# Fitting a nanobody to Legionella excisionase

Let's begin with a tryptophan. It sits in a loop of our target, the excisionase from Legionella, and CDR1 and CDR3 of our starting nanobody both gather around it. All the structures here are computed, and every effect we discuss comes from a model's assessment of the interface, with nothing measured in the laboratory.

Here is the target: MTKEQYFSREHPRYIPVPNWDIHYEWPSKSALRNLIFHKKTNGFDKVVVKVGKRVLINEAAFFEWVANQGKGV

And here is the starting nanobody: EVQLVESGGGLVQPGGSLTLSCAASGSISSAPLMAWYRQAPGKKRELVAGILSSGTTFYADSVKGRFTISRDNAKNSVYLQMNSLRAEDTAVYYCAVAEGLDSPLDHWGQGTLVTVSS

The two are predicted to dock like this:
Amino acid sequence: MTKEQYFSREHPRYIPVPNWDIHYEWPSKSALRNLIFHKKTNGFDKVVVKVGKRVLINEAAFFEWVANQGKGV
Amino acid sequence: EVQLVESGGGLVQPGGSLTLSCAASGSISSAPLMAWYRQAPGKKRELVAGILSSGTTFYADSVKGRFTISRDNAKNSVYLQMNSLRAEDTAVYYCAVAEGLDSPLDHWGQGTLVTVSS
């Protein structure tokens, strides 16, 4: 049984870090936490949203961030 | 050391179809993610579709119902079936692979051009 998902840049889904693996097995939650830890230097600050004490990933922004890891490639 | 080679791009009329292929030089059976991105002139590279090792697929809203990603681990290949093509689908399409759960998309092909024009 295969699962099919869609993402929208116009109406993005925000996923709490602990829930990431419900939707995607990549990257690991450990890798995500590391990216968040370095967010001031790796550009992940544009991907993360904080609501109170919760840390959320903007799904569409994450996949855009992944494509730009080579800094303008 | 995975190398990726895309093929199948070309010129097609609006409403037409193309199948893109991405051949990997090594085994992709354990790769947690394979994806297709595209880049139109003057635009940022954008995710079109991804397929996870579990078989879960995900797509950008803009291609919903028109594009289908699949992978064939025995052939070390990933495919993108593109139907109902539109002018805005014109771009260079890139195949990309993450080798592990902690890896970024660190392997990219050279790209294959898709032009949708009447």
């Amino acid at each position: 049984m295969t699962k099919e998902q869609y993402f929208s840049r116009e109406h993005p889904r925000y996923i709490p870090v602990p829930n990431w693996d419900i939707h995607y097995e990549w990257p690991s939650k450990s890798a995500l936490r590391n990216l968040i830890f370095h967010k001031k230097t790796n550009g992940f600050d544009k991907v993360v949203v904080k609501v109170g004490k919760r840390v959320l990933i903007n799904e569409a922004a994450f996949f855009e961030w992944v494509a730009n890891q080579g800094k303008g490639v | 050391e995975v190398q990726l080679v895309e093929s199948g791009g070309g010129l097609v009329q609006p409403g037409g179809s193309l199948t893109l292929s991405c051949a990997a030089s090594g085994s992709i059976s354990s790769a947690p993610l394979m994806a297709w991105y595209r880049q139109a002139p003057g635009k940022k590279r954008e995710l079109v579709a991804g397929i996870l090792s579990s078989g879960t697929t995900f797509y950008a809203d803009s291609v919903k119902g028109r594009f289908t990603i699949s992978r064939d681990n025995a052939k070390n290949s990933v495919y993108l079936q593109m139907n109902s093509l539109r002018a805005e689908d014109t771009a260079v399409y890139y195949c990309a692979v993450a080798e592990g759960l902690d890896s970024p998309l660190d392997h990219w092909g050279q790209g294959t051009l898709v032009t949708v024009s009447s």

We number each chain sequentially, without an antibody numbering scheme, which makes our tryptophan Trp26. Elsewhere, the nanobody's CDR2 pairs backbone to backbone with the target strand running from Lys3 to Phe7, while its framework covers the target helix carrying Phe63 and Ala67. Each round makes substitutions in the best nanobody so far, which we call the working design.

## Round 1: L52K

We start in CDR2, where Leu52 rests against the target's Tyr24 and Glu25. Replacing it with lysine is predicted to impair binding.

The lysine keeps Tyr24 and hydrogen-bonds to the backbone of target His23, but binder Ser54 loses a hydrogen bond to Glu25, and contacts with target Lys3 disappear. Those losses probably outweigh the new bond, so leucine stays.

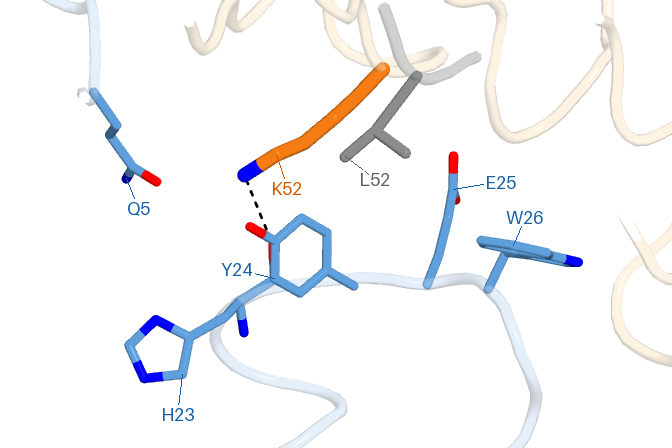
L52K near target His23, Tyr24 and Glu25, with the old side chain in gray, the new one in orange and target residues in blue. Here and below, any dashes link polar atoms that lie close in one sampled model; the text follows the consensus of the predictions, so the two can differ.

## Round 2: F58Y

The binder's Phe58 lies among target Gln5, Phe7, Tyr24 and Phe63, and tyrosine adds just a hydroxyl. The modelled interface deteriorates.

The ring keeps the same neighbours, although over in CDR3, Gly100 loses its backbone hydrogen bond to target Trp26. The local contacts offer no clear explanation; perhaps this largely aromatic patch accommodates extra bulk or polarity poorly.

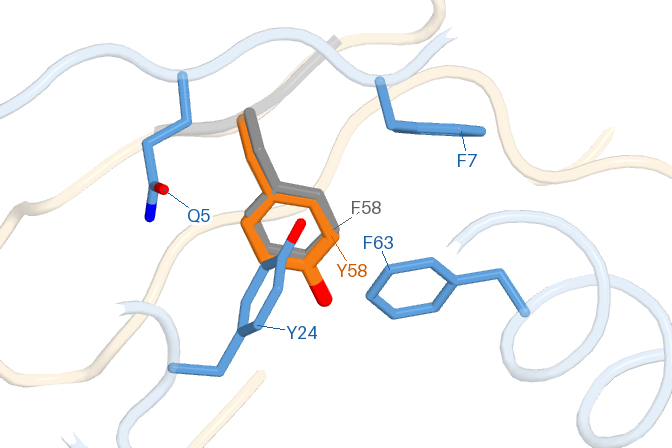
F58Y among target Gln5, Phe7, Tyr24 and Phe63.

## Round 3: T56S

Now we take a methyl group off CDR2's Thr56, which leans on target Lys3. The result is expected to be a stronger binder.

Serine keeps that contact and adds a hydrogen bond to the Lys3 backbone. Without the branch, its hydroxyl may turn toward the strand more easily. T56S joins the working design.

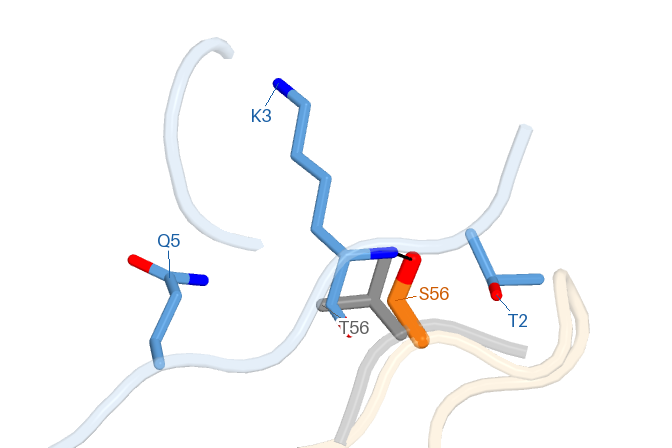
T56S beside target Thr2, Lys3 and Gln5.

## Round 4: L52E/S56R

Here CDR2 receives two charges. Glutamate replaces Leu52, which touches target Tyr24 and Glu25, and arginine replaces Ser56, the partner of target Lys3. The pair is predicted to diminish binding sharply.

The model cannot place this nanobody reliably, so we have no new contacts to read. Repulsion between the new glutamate and Glu25 is plausible, as is crowding by arginine, but we cannot separate them. Neither is kept.

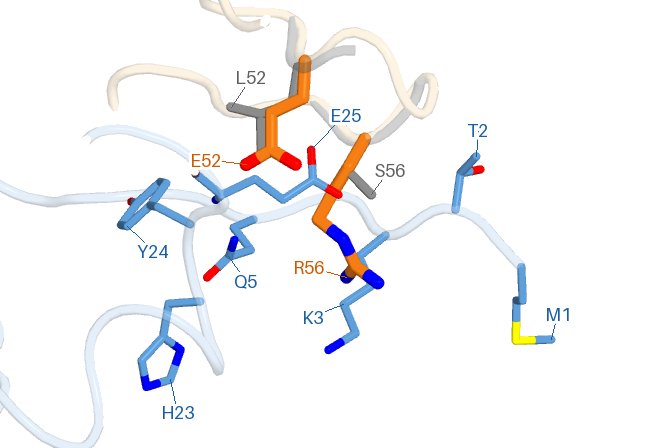
L52E/S56R laid onto the working design's pose, near target Lys3, Tyr24 and Glu25.

## Round 5: L101W/S103G

Let's move to CDR3, where the backbones of Leu101 and Ser103 hydrogen-bond to target Ser28 and Trp26, respectively. With tryptophan and glycine in their places, the modelled interface deteriorates severely.

Trp101 lies against target Glu25 and Trp26, but the backbone bond to Ser28 is gone, as is the bond from binder Asp102. Gly103 only grazes Trp26. Added bulk and flexibility may together reshape the loop, and we drop both substitutions.

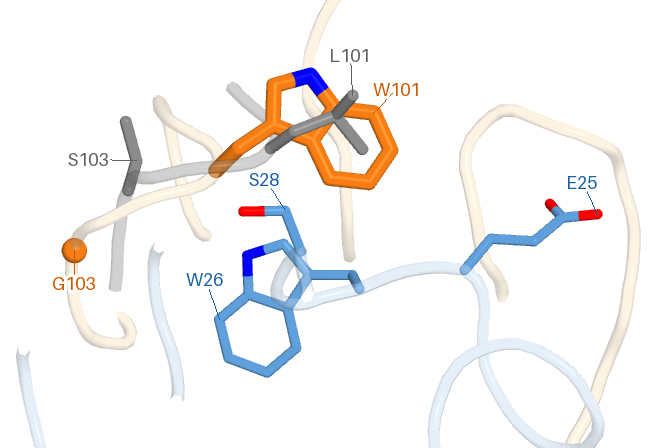
L101W/S103G with target Glu25, Trp26 and Ser28.

## Round 6: S56D/Y59M

Back in CDR2, Ser56, bonded to target Lys3, becomes aspartate. Methionine replaces Tyr59, whose ring touches target Glu4 and Tyr6 while its backbone pairs with Gln5 and Phe7. Predicted binding stays about the same.

Asp56 keeps the Lys3 bond and also reaches target Thr2. Met59 preserves the strand pairing and the Tyr6 contact but gives up Glu4, and binder Leu52 and Phe58 lose some packing. Gains and losses may cancel, and the working design stands.

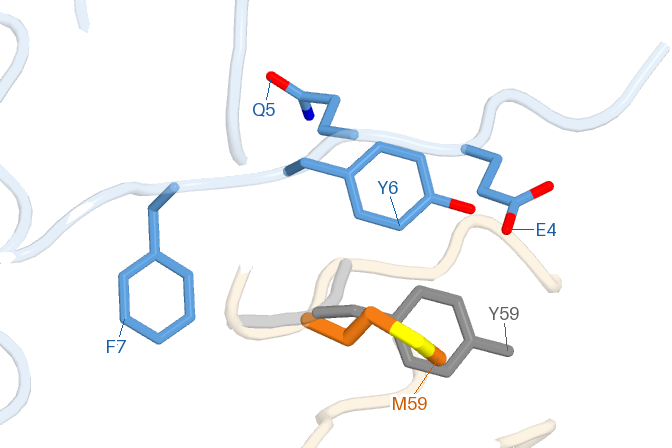
Y59M along the target strand from Glu4 to Phe7.

## Round 7: Y59N

This time the binder's Tyr59, lying across target Glu4 and Tyr6, changes alone, to asparagine. We get what is expected to be a weaker binder.

Strand pairing and the Tyr6 contact survive, but Glu4 is released, and CDR2 loses contacts with target Tyr24 and Glu25. A short polar side chain probably covers this strand less well than a long one. We keep tyrosine.

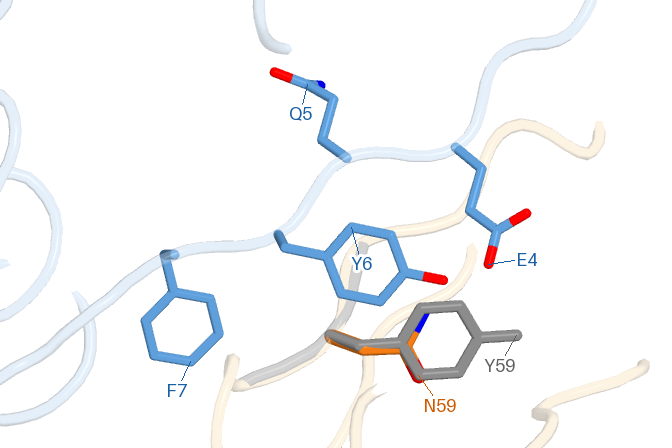
Y59N opposite target Glu4, Gln5, Tyr6 and Phe7.

## Round 8: L101P/P104L

In CDR3, a leucine and a proline trade places. Leu101 bonds through its backbone to target Ser28, while Pro104 only brushes target Trp26 and Gln69. The exchange is predicted to boost binding.

Pro101 retains the Ser28 bond, and Leu104 reaches target Leu35, Trp65 and Gln69. Covering that largely hydrophobic surface is a likely benefit, though proline at 101 may also steady the loop. We cannot divide the credit, and both go forward.

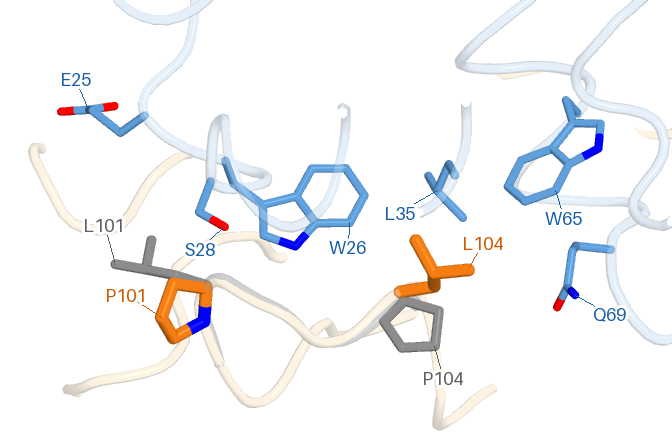
L101P/P104L with target Trp26, Ser28, Leu35, Trp65 and Gln69.

## Round 9: L52E/F58V

The binder's Leu52, now resting on target Glu25, becomes glutamate. Its Phe58, among target Gln5, Phe7, Tyr24 and Phe63, becomes valine. This combination is expected to be a much weaker binder.

No dependable arrangement of the complex emerges. Both variants containing L52E have now ended this way, which suggests charge repulsion at Glu25, although neither tests it alone. The working design is unchanged.

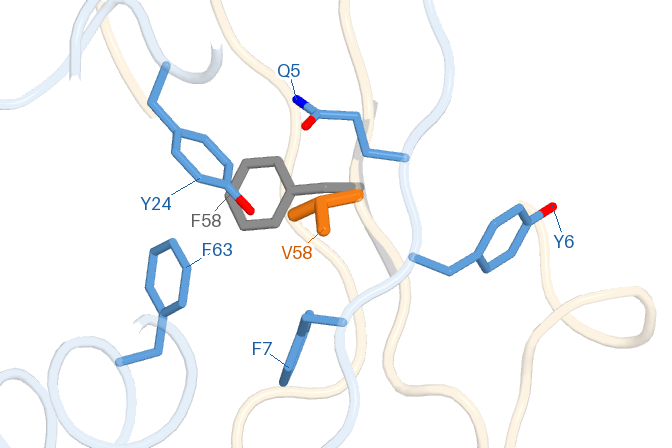
F58V near target Phe7, Tyr24 and Phe63, with the variant superimposed on the working design's pose.

## Round 10: Y59P/A98L

Proline replaces binder Tyr59, which pairs with target Gln5 and Phe7, and leucine replaces CDR3's Ala98, which touches target Trp26. Together they are predicted to impair binding severely.

The placement is too uncertain for us to trust its contacts. Proline lacks the backbone amide hydrogen used in strand pairing, and leucine might crowd Trp26. Either could be responsible, and we keep neither.

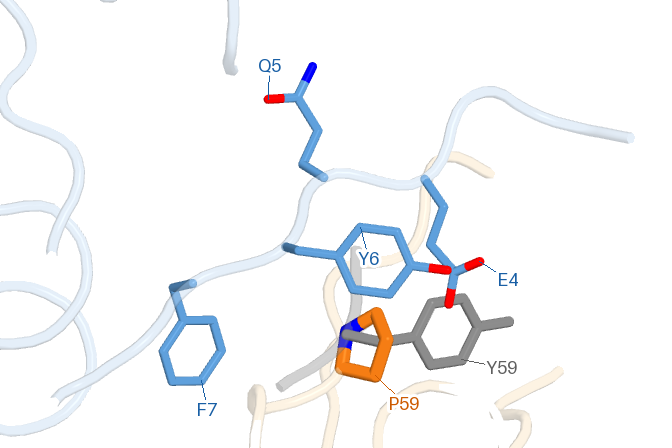
Y59P with target Glu4, Gln5, Tyr6 and Phe7.

## Round 11: F58V

Next, valine alone replaces the binder's Phe58, removing the ring that meets target Gln5, Phe7, Tyr24 and Phe63. The modelled interface improves.

Val58 touches only Phe7 and Tyr24, but look farther away. The backbone of binder Arg45 now bonds to target Asn68, and binder Leu104 and Leu105 gain contacts with target Val66 and Trp26, respectively. A smaller nonpolar residue may let the whole nanobody settle better. We adopt F58V, and suspicion for round 9 falls more heavily on L52E.

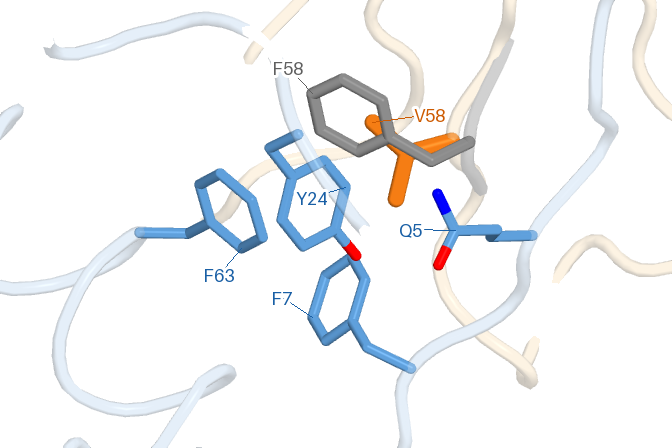
F58V among target Gln5, Phe7, Tyr24 and Phe63.

## Round 12: G55P/L104V

CDR2's Gly55, scarcely in contact with target Thr2, becomes proline. CDR3's Leu104, nestled against target Leu35, Trp65 and Val66, shortens to valine. Predicted binding diminishes greatly.

Val104 merely skims the target, and Pro55 makes little contact. Despite some new CDR2 contacts, hydrogen bonds from binder Arg45, Ser54 and Ser56 are lost. Valine may be too short, proline may distort the turn, or both, so we leave the pair behind.

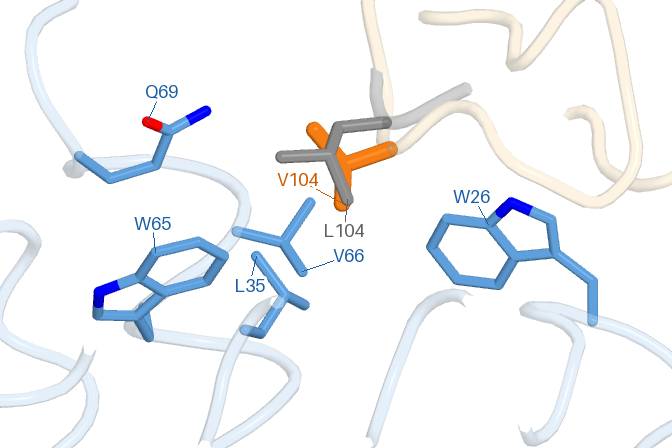
L104V near target Trp26, Leu35, Trp65 and Val66.

## Round 13: S56R/P101S

Arginine replaces binder Ser56, bonded to target Lys3, while serine replaces binder Pro101, bonded to target Ser28. We see a large deterioration in the modelled interface.

Ser101 keeps its backbone bond, but Arg56 turns to the backbone of target Ile22 and His23, and the nanobody shifts. Binder Glu46 loses its salt bridge to target Arg9, and binder Thr57 its pairing with Lys3. Arginine may be pulling CDR2 out of place, though losing proline could matter too. Neither goes forward.

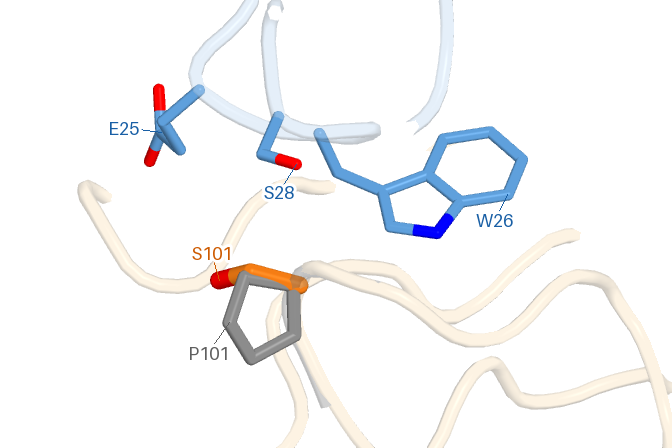
P101S beside target Glu25, Trp26 and Ser28.

## Round 14: Y59R

We return to the binder's Tyr59, over target Glu4 and Tyr6, and substitute arginine. Predicted binding is essentially unchanged.

Arg59 preserves the strand pairing, forms a salt bridge with Glu4, and both touches and hydrogen-bonds to Tyr6. Its long side chain seems to stand in for the ring, while the new polar bonds may only repay the cost of displacing water. Tyrosine remains.

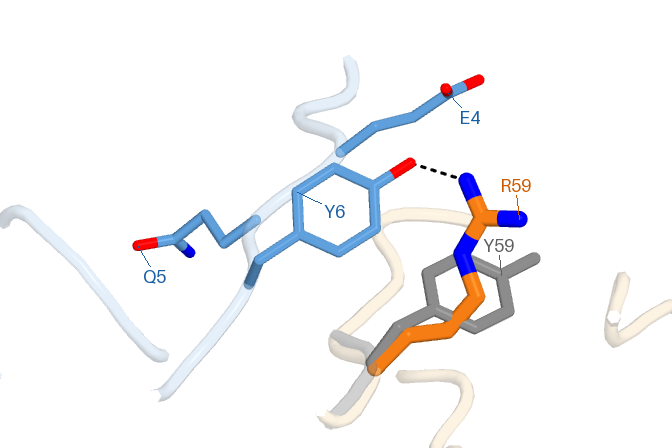
Y59R with target Glu4, Gln5 and Tyr6.

## Round 15: L33K/S56P

CDR1's Leu33, which lies against target Trp26, becomes lysine, and CDR2's Ser56, bonded to target Lys3, becomes proline. The expected result is a far weaker binder.

The model finds no convincing way to dock it. Lysine may bury a charge beside the tryptophan, while proline removes a hydroxyl and constrains the backbone. We cannot tell which matters more, and discard both.

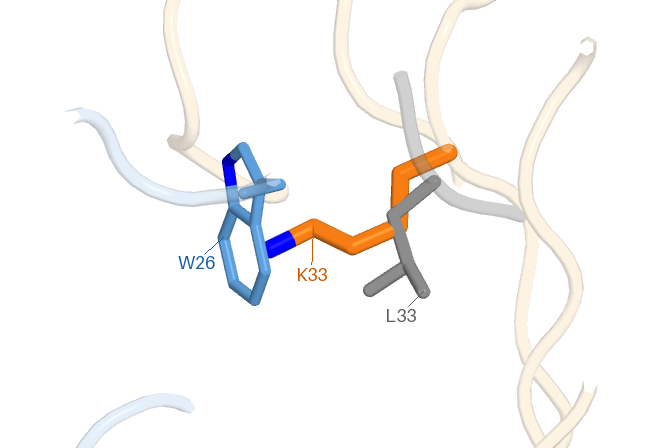
L33K beside target Trp26, with the variant overlaid on the working design's pose.

## Round 16: T57Y

The binder's Thr57 pairs through its backbone with target Lys3 and Gln5. A tyrosine here is predicted to diminish binding.

The pairing holds and the ring adds contacts with target Thr2 and Glu4, yet neighbouring Ser56 loses its hydrogen bond to Lys3. The larger side chain may nudge the loop aside, so threonine stays.

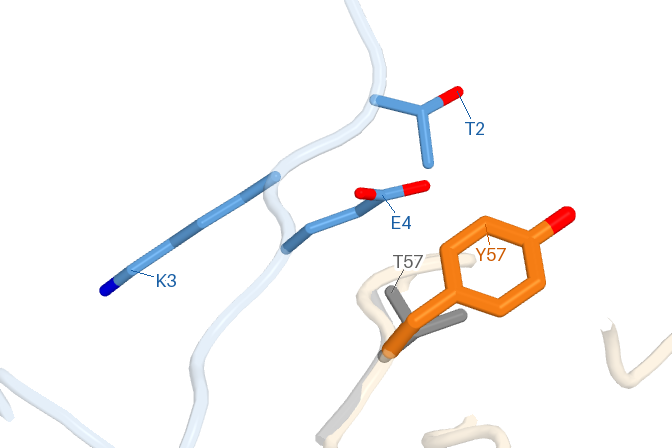
T57Y next to target Thr2, Lys3 and Glu4.

## What this target wants

Our best design carries T56S/F58V/L101P/P104L. Its interface is modelled with confidence, and it is expected to be a much stronger binder than the starting nanobody.

Here is its sequence: EVQLVESGGGLVQPGGSLTLSCAASGSISSAPLMAWYRQAPGKKRELVAGILSSGSTVYADSVKGRFTISRDNAKNSVYLQMNSLRAEDTAVYYCAVAEGPDSLLDHWGQGTLVTVSS

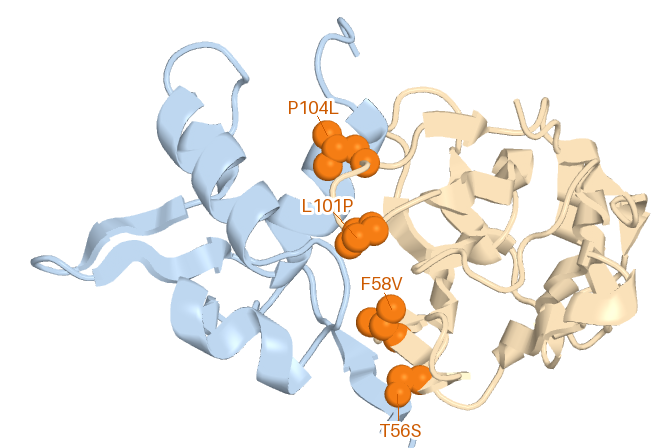
The whole final complex, with the target in pale blue, the binder in pale orange and the side chains of T56S/F58V/L101P/P104L as orange spheres.

So what do the predictions favor? Along the target's strand, they favor backbone pairing through binder positions 57, 59 and 61. Serine suits position 56, and threonine fares better than tyrosine at 57. Position 59 accepts a long side chain such as tyrosine or arginine, while 58 prefers compact, nonpolar valine to either aromatic residue tried.

Around target Trp26, the favored design keeps nonpolar Pro32, Leu33, Ala98 and Leu105. Its Pro101 and Leu104, supported only as a pair, hold the backbone bond to target Ser28 and reach target Leu35, Trp65 and Val66. Target Glu25 is met by binder Leu52, Ser53 and Ser54. The framework, which no round alters, adds helix packing and salt bridges to target Arg9 and Glu64.

The predictions discourage lysine at binder position 52 and asparagine at 59. From paired substitutions only, they also caution against glutamate at 52, lysine at 33, arginine at 56, proline in CDR2, extra bulk at 98 or 101, and shorter residues at 103 or 104. Above all, they favor side chains that fit without disturbing the surrounding hydrogen bonds, even when a larger one would touch more of the target.